# Designing a minibinder against a DUF1330 domain-containing protein

The target was a DUF1330 domain-containing protein: MSLYALNLFDLAENDLYLRYSRRSAQAVARHGGRVVALGRFAGDAGSDPGVAPRRVMILVEWPSREAFSAFLEDPENADLHPLREGGTQNYLWWTYERLEDLRPIFRGRRRGGL

The starting binder: SLTPVERKIRRIIIEDFQELLANPLVKPAVKAEVRESIEILRENELSSEEQQLIFITIHAMVANQN

This is the structural model for those sequences.
Amino acid sequence: MSLYALNLFDLAENDLYLRYSRRSAQAVARHGGRVVALGRFAGDAGSDPGVAPRRVMILVEWPSREAFSAFLEDPENADLHPLREGGTQNYLWWTYERLEDLRPIFRGRRRGGL
Amino acid sequence: SLTPVERKIRRIIIEDFQELLANPLVKPAVKAEVRESIEILRENELSSEEQQLIFITIHAMVANQN
Repeated sequence: MSLYALNLFDLAENDLYLRYSRRSAQAVARHGGRVVALGRFAGDAGSDPGVAPRRVMILVEWPSREAFSAFLEDPENADLHPLREGGTQNYLWWTYERLEDLRPIFRGRRRGGL
Repeated sequence: SLTPVERKIRRIIIEDFQELLANPLVKPAVKAEVRESIEILRENELSSEEQQLIFITIHAMVANQN
């Protein structure tokens, strides 16, 4: 089942994210991940004031949870963590299951479906 | 005019992009985007954020080219 990882962050005014981004893009590709959307804040935000809009959005599609976990746990990427932390601010991320894959799984569910 | 940080970031990015142009594993369509991006970086006074967004975009194209 495909997994989306949504990344939302601000860029710091230094060169640390450049060092991170070059290597992390290669690491993402090695583990089967694919950047499927990139965005910058368009100026529109509504509703809940609890989370301020971040200026950058990166959506990565992973072929599976296992591929994503392997990427996160890859020891070859361990020295990248300080580069991301120093090159970004207000970093948030979480994952989503791809909805197009879910409809077959929901068929025939016995719990919660009347 | 560019700040000292903006000039440093531009130099780093253009050097990286020139290495991409010399890389035989980078497909011609991606190299065309890299060349256009170098022109944009040279011909405009871009903020650190704008320059880094160009960098992120190009490297996503390189990673996704297969």

All structures and binding changes described here were predicted by computation, not observed in experiments.

1. The first step paired K8E with E49A, replacing binder residues that formed salt bridges to target D15 and R55, respectively. Introduced into the starting binder, the swaps produced a predicted loss in binding. E8 found no steady partner and A49 only grazed target L11. Lost charge pairing was the likely cost, and the start remained the parent sequence, the design on which further swaps were made.

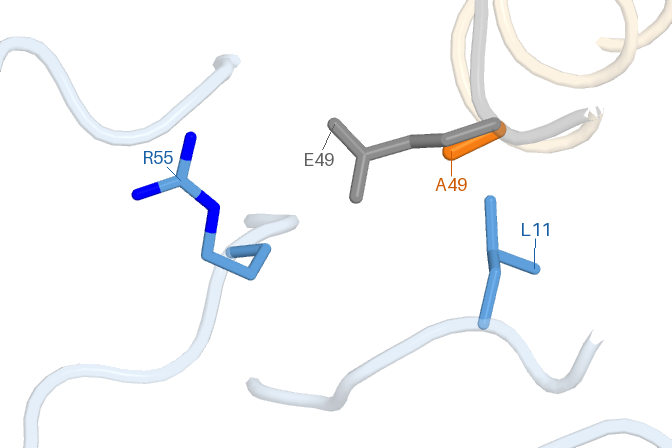
E49A near target L11 and R55, with the old side chain gray, the new one orange and target residues blue. Only one of the repeated predictions is pictured each time, with dashes for its possible hydrogen bonds; a bond that most other predictions lack is treated as absent in the text.

2. I13Y and F55L changed two residues resting on target L18, with F55 also covering target S21 and R22. The result was likely a far poorer binder than the parent sequence. Y13 still met L18, while L55 lay against target Y17 and L18, away from S21 and R22. Losing the flat ring at 55 may have mattered, as may the added bulk at 13.

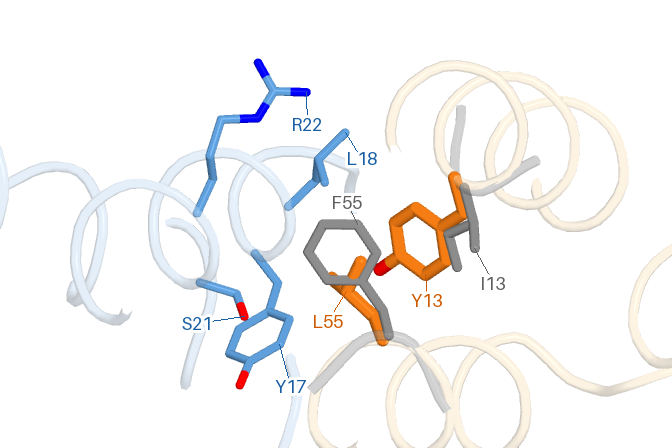
F55L and I13Y with target Y17, L18, S21 and R22.

3. E49D shortened the acid paired with target R55, and Q52V replaced a glutamine that touched target L11 and L18 and hydrogen-bonded to the A12 backbone. With these swaps, the modelled interaction was undermined. D49 kept the salt bridge, and V52 sat among target L11, Y17 and L18. Valine's side chain cannot hydrogen-bond, making it the likelier culprit.

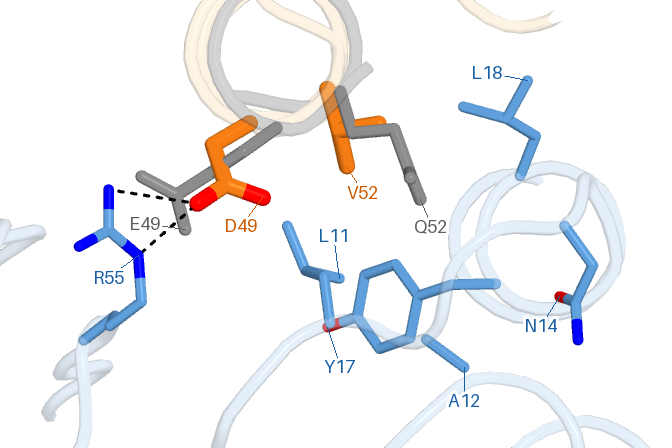
Q52V and E49D with target L11, A12, Y17, L18 and R55.

4. L53W enlarged a leucine on binder helix 3 that lay against target R40 and V56. The change was predicted to hurt binding badly. W53 retained only R40, and binder F55 and A63 lost touch with target R22 and A25, respectively. The indole was probably too large to let the helix settle.

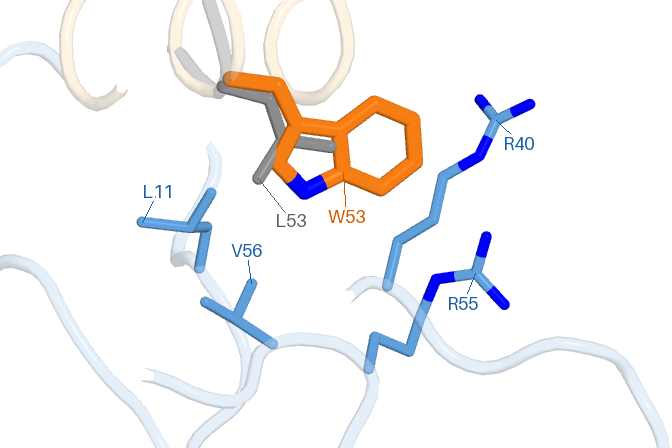
L53W with target L11, R40, R55 and V56.

5. E49Y replaced the partner of target R55, and A63L enlarged an alanine touching target A25. The pair was likely a setback. Y49 lay along R55 and hydrogen-bonded to its backbone, while L63 reached target V28, A29, R34 and V35. The added surface apparently did not repay the missing salt bridge and looser packing at binder L53 and F55.

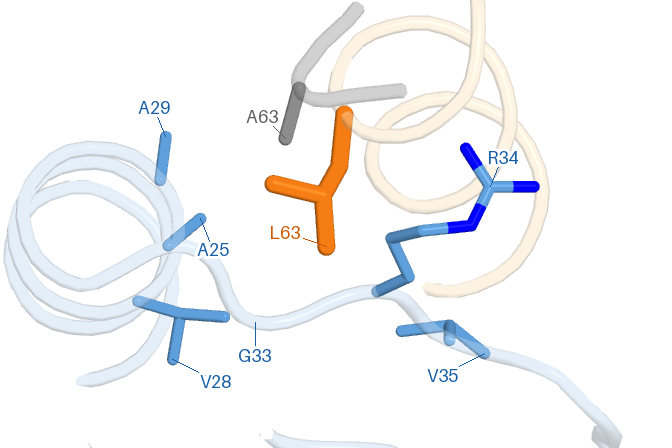
A63L with target A25, V28, A29, R34 and V35.

6. Q52K altered the glutamine bonded to the target A12 backbone, and A63L again replaced the alanine beside target A25. In the parent sequence, they produced a computed loss in binding. K52 bonded to the backbone of target A12 and N14 but left L18, and L63 sat as in the previous step. Either a partly buried charge or the larger residue at 63 could have been responsible.

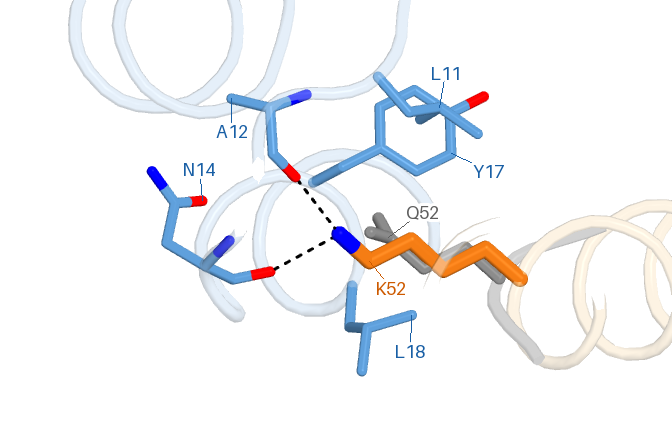
Q52K with target L11, A12, N14 and L18.

7. N23D put a charge on a binder loop residue that had no steady contact with the target. This binder was predicted to be on par with the parent sequence. D23 also stayed clear of the target, which probably explained the indifference, and the swap was not kept.

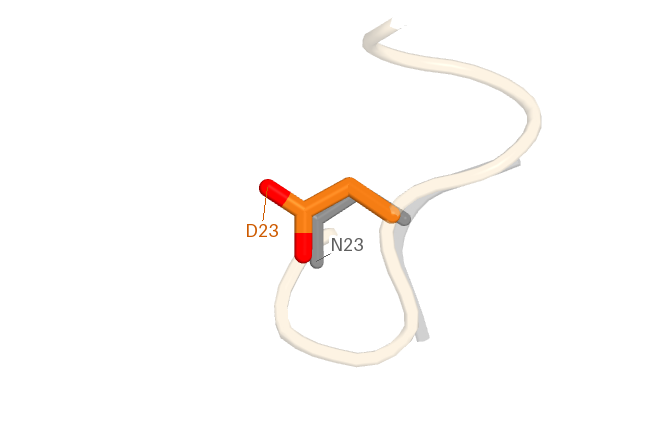
N23D, with no target residue near enough to draw.

8. E39R reversed a charge on binder helix 2, off the interface, while A60I enlarged a helix 3 alanine touching target V35. Owing to these swaps, the predicted interaction was reinforced, and both entered the parent sequence. I60 spanned target V35 and L38, whereas R39 made no lasting contact. Better coverage of those hydrophobic strand residues was the plausible cause, though neither swap was tested alone.

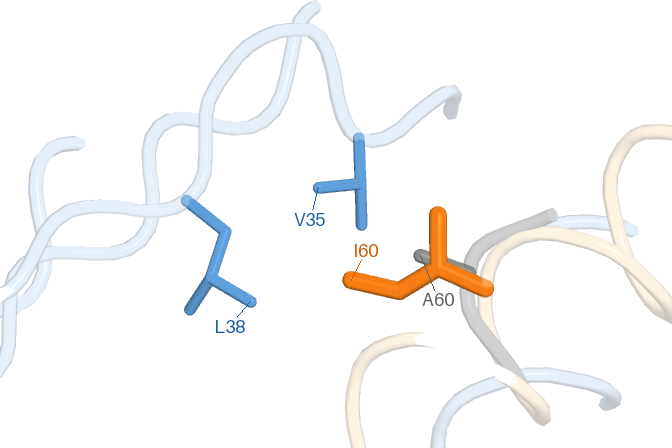
A60I with target V35 and L38.

9. On binder helix 1, V5A trimmed a valine touching target E13, and K8R replaced a lysine that now only brushed target D15. The changes were neutral for predicted binding and were set aside. A5 still met E13, and R8 skimmed target E13 and N14, suggesting a tolerant edge of the interface.

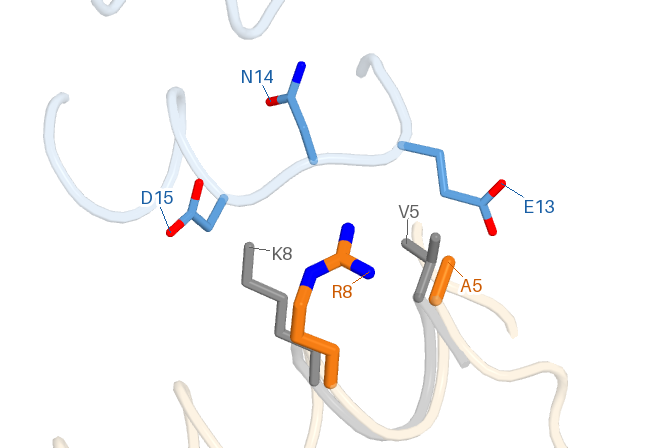
V5A and K8R with target E13, N14 and D15.

10. T57R lengthened a helix 3 residue in glancing contact with target L38. It was likely an improvement, and was carried forward. R57 itself still only grazed L38, but binder L53 and I56 both gained contact with target L11. The benefit may have been indirect, since the arginine's own contacts did not explain it.

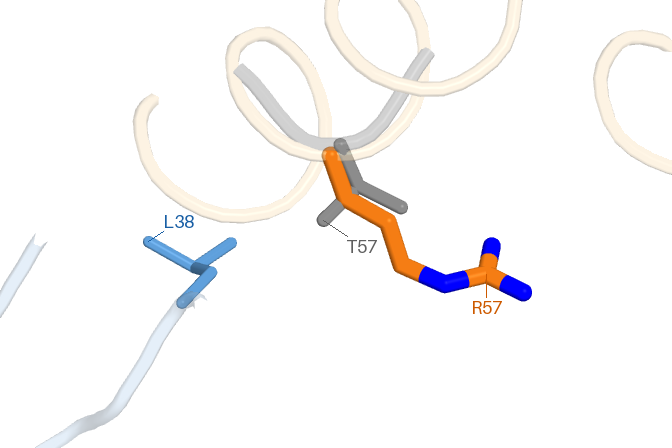
T57R with target L38.

11. V5R replaced the valine beside target E13, and I60F the isoleucine spanning target V35 and L38. Placed in the parent sequence, they produced a loss in modelled binding. R5 stayed against E13 without forming a salt bridge, and binder E6 came close to that like charge. F60 kept V35 but traded L38 for target A25 and I58, while binder L53 and I56 let go of target L11. The ring may have unsettled helix 3.

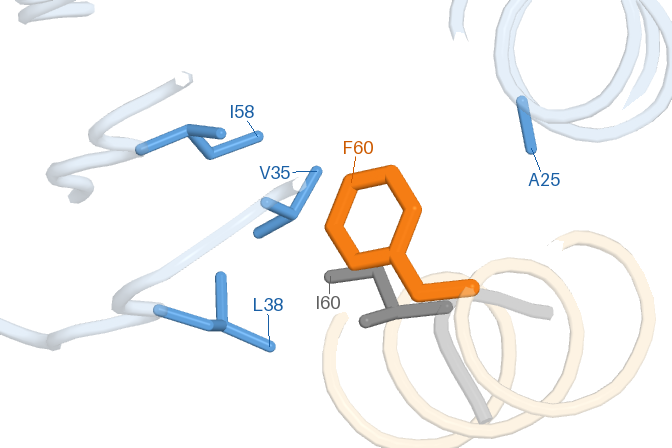
I60F with target A25, V35, L38 and I58.

12. S48R put a long, basic side chain where a serine had rested against target E13. This was likely a poorer binder than the parent sequence. R48 hydrogen-bonded to the target A12 backbone and touched E13, but formed no salt bridge. Binder V5, I9 and I12 lost contacts along target E13 to D15, so the arginine may have displaced helix 1.

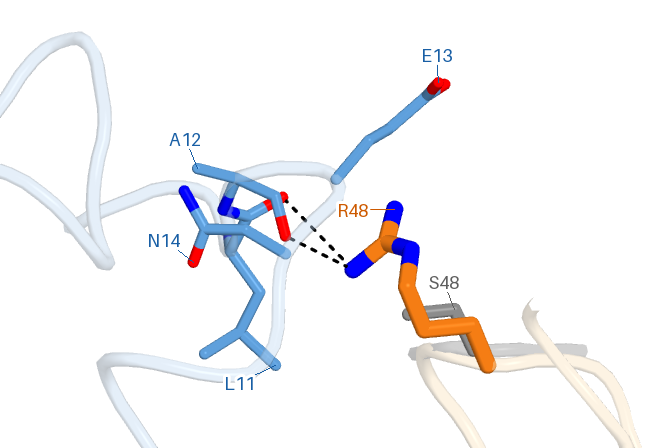
S48R with target L11, A12, E13 and N14.

13. E49Q neutralized the acid facing target R55, and Q52Y replaced the glutamine bonded to target A12. With both present, the computed interaction was severely undermined. Q49 scarcely reached target L11 and R55, while Y52 lay against L11, Y17 and L18 and bonded to the N14 backbone instead. Giving up the salt bridge and the A12 bond together probably accounted for the large drop.

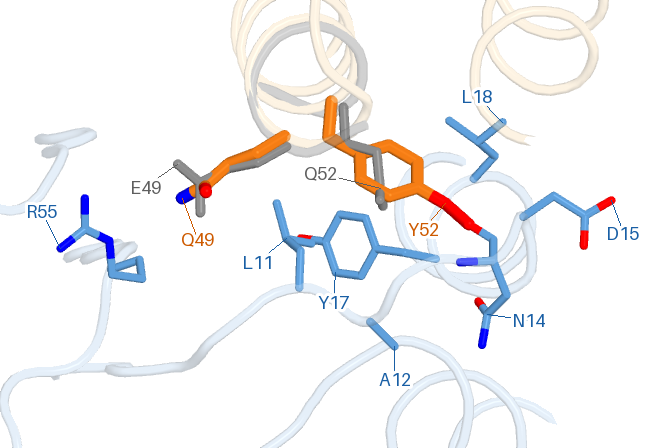
Q52Y and E49Q with target L11, A12, N14, Y17, L18 and R55.

14. E49R reversed the charge paired with target R55, and F55V removed the ring lying over target L18 and R22. The changes were expected to hurt binding. R49 turned to the target loop, forming a salt bridge with E13 and a hydrogen bond to the L11 backbone, while V55 reached only L18. The new polar contacts apparently could not make up for those surrendered.

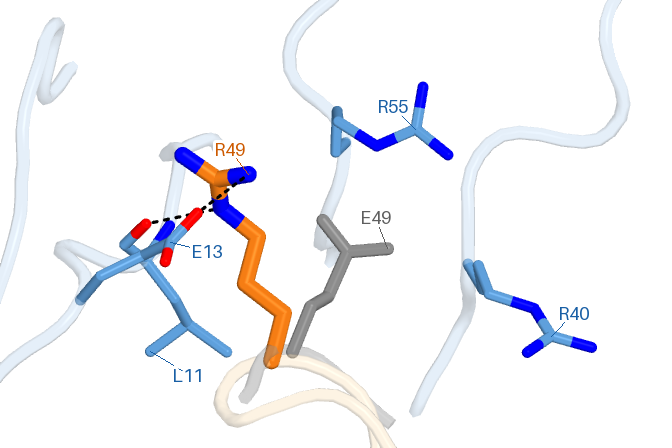
E49R with target L11, E13, R40 and R55.

15. S48W returned to the serine beside target E13. It was likely a wash, and the serine stayed. W48 spread over target L11, A12 and E13, and binder Q52 gained a bond to the target N14 backbone. There seemed to be room for bulk here, but little reward for it.

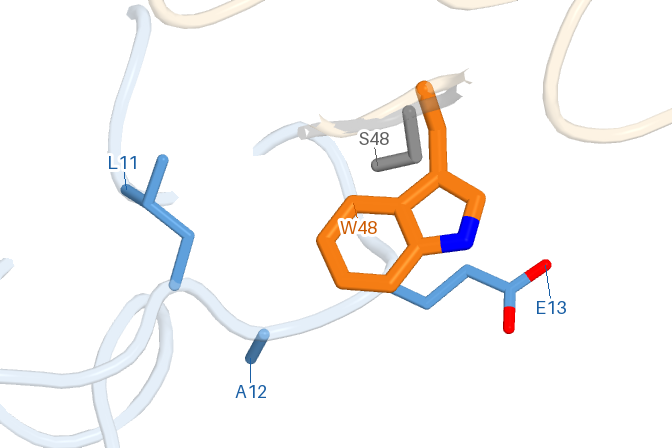
S48W with target L11, A12 and E13.

16. N64M replaced an asparagine that touched target R34 and hydrogen-bonded to the V35 backbone. Introduced into the parent sequence, it produced no net change in predicted binding and was dropped. M64 lost the bond but lay against target A29 and R34, so nonpolar contact may have roughly compensated.

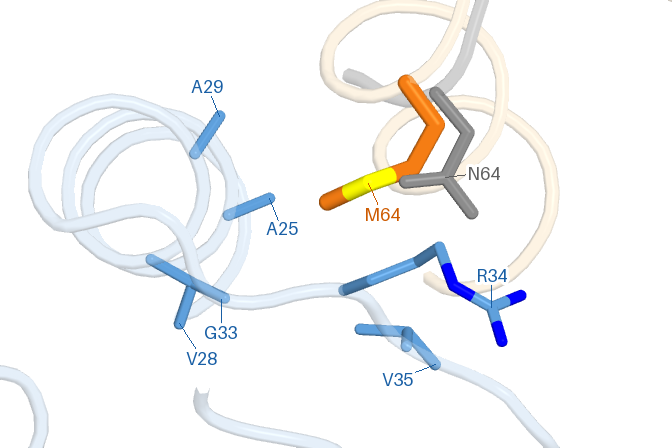
N64M with target A29, R34 and V35.

17. F55H changed the ring over target L18 and R22, and N64Q lengthened the amide bonded to target V35. This was likely a better binder than the parent sequence, and it took over that role. H55 kept the ring's contacts and added a hydrogen bond to target S21. Q64 preserved the backbone bond while also leaning on V35, and binder E19 regained a salt bridge with target R22. Either swap could have helped, since each added contact without sacrificing any.

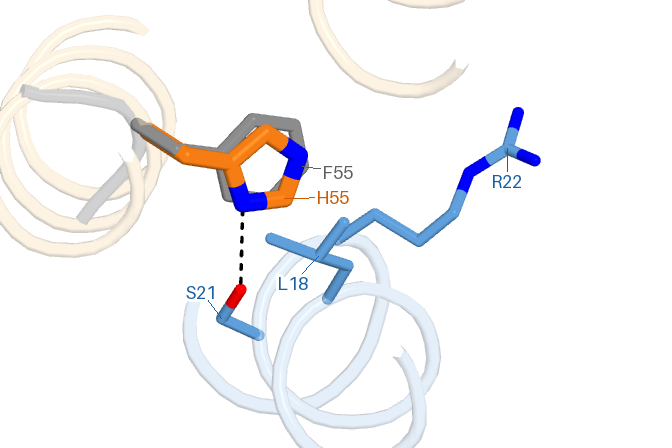
F55H with target L18, S21 and R22.

18. V34I altered a binder helix 2 residue away from the interface, and R57K replaced the arginine skirting target L38. The modelled interaction was undisturbed by these swaps, and neither was retained. I34 made no steady contact and K57 brushed L38 as before, suggesting that either long, basic residue could serve at 57.

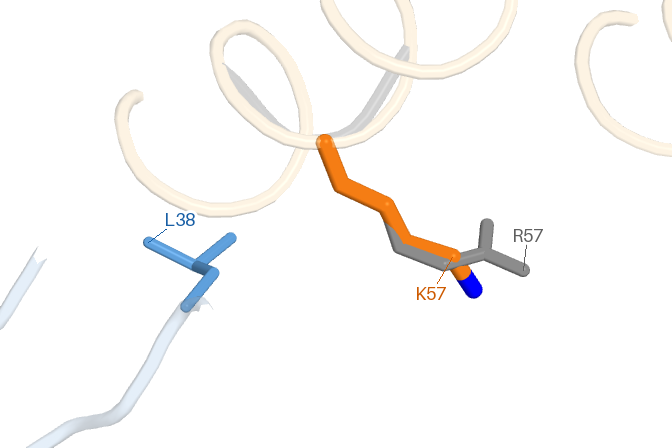
R57K with target L38.

19. E49D shortened the partner of target R55, and H59I replaced a histidine lying against target S21 and R22. The changes were computed to be neutral for binding, so the parent sequence stood. D49 held the salt bridge and I59 still touched R22, which was apparently enough.

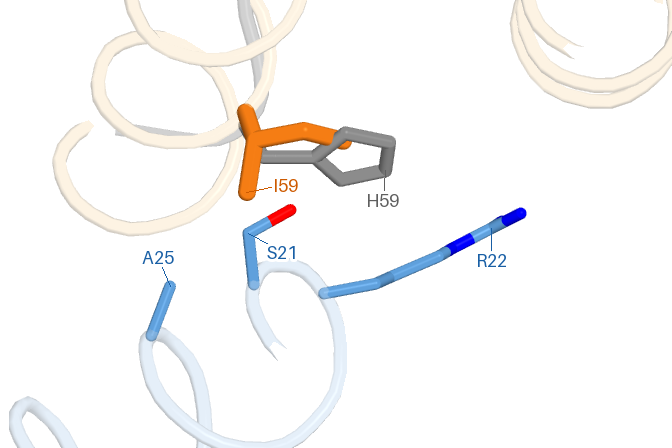
H59I with target S21, R22 and A25.

The best design carried E39R, F55H, T57R, A60I and N64Q, and was predicted to bind far better than the start: SLTPVERKIRRIIIEDFQELLANPLVKPAVKAEVRESIRILRENELSSEEQQLIHIRIHIMVAQQN

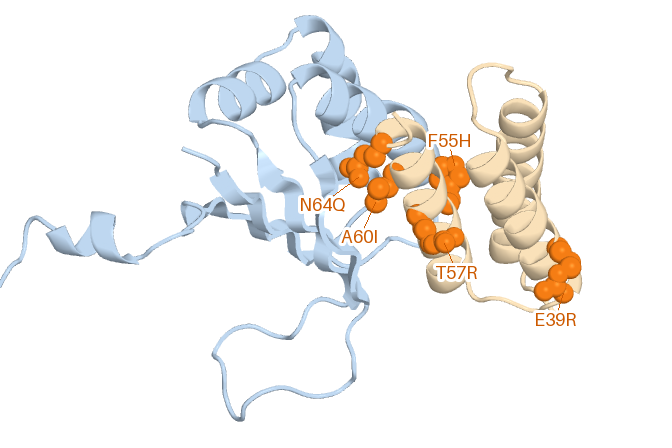
The final complex, with the target pale blue, the binder pale orange and side chains that differ from the start as orange spheres.

The predictions favored a binder that engaged this target through helices 1 and 3. On helix 1, I12 and I13 covered target L18, K8 paired with target D15, and the acids D16 and E19 paired with target R22. On helix 3, the preferred residues were an acid at 49 for target R55, glutamine at 52 for the target A12 backbone, and aliphatic side chains at 53, 56 and 60 for the surface around target L11, V35 and L38. The best design also had a hydrogen-bonding ring at 55 facing target S21, a long basic residue at 57, and glutamine at 64 reaching the target V35 backbone.

The predictions argued directly against tryptophan at binder position 53 and arginine at 48. Less certainly, because the swaps came in pairs, they disfavored removing the acid at 49, replacing Q52, losing the ring at 55, and placing phenylalanine at 60 or leucine at 63.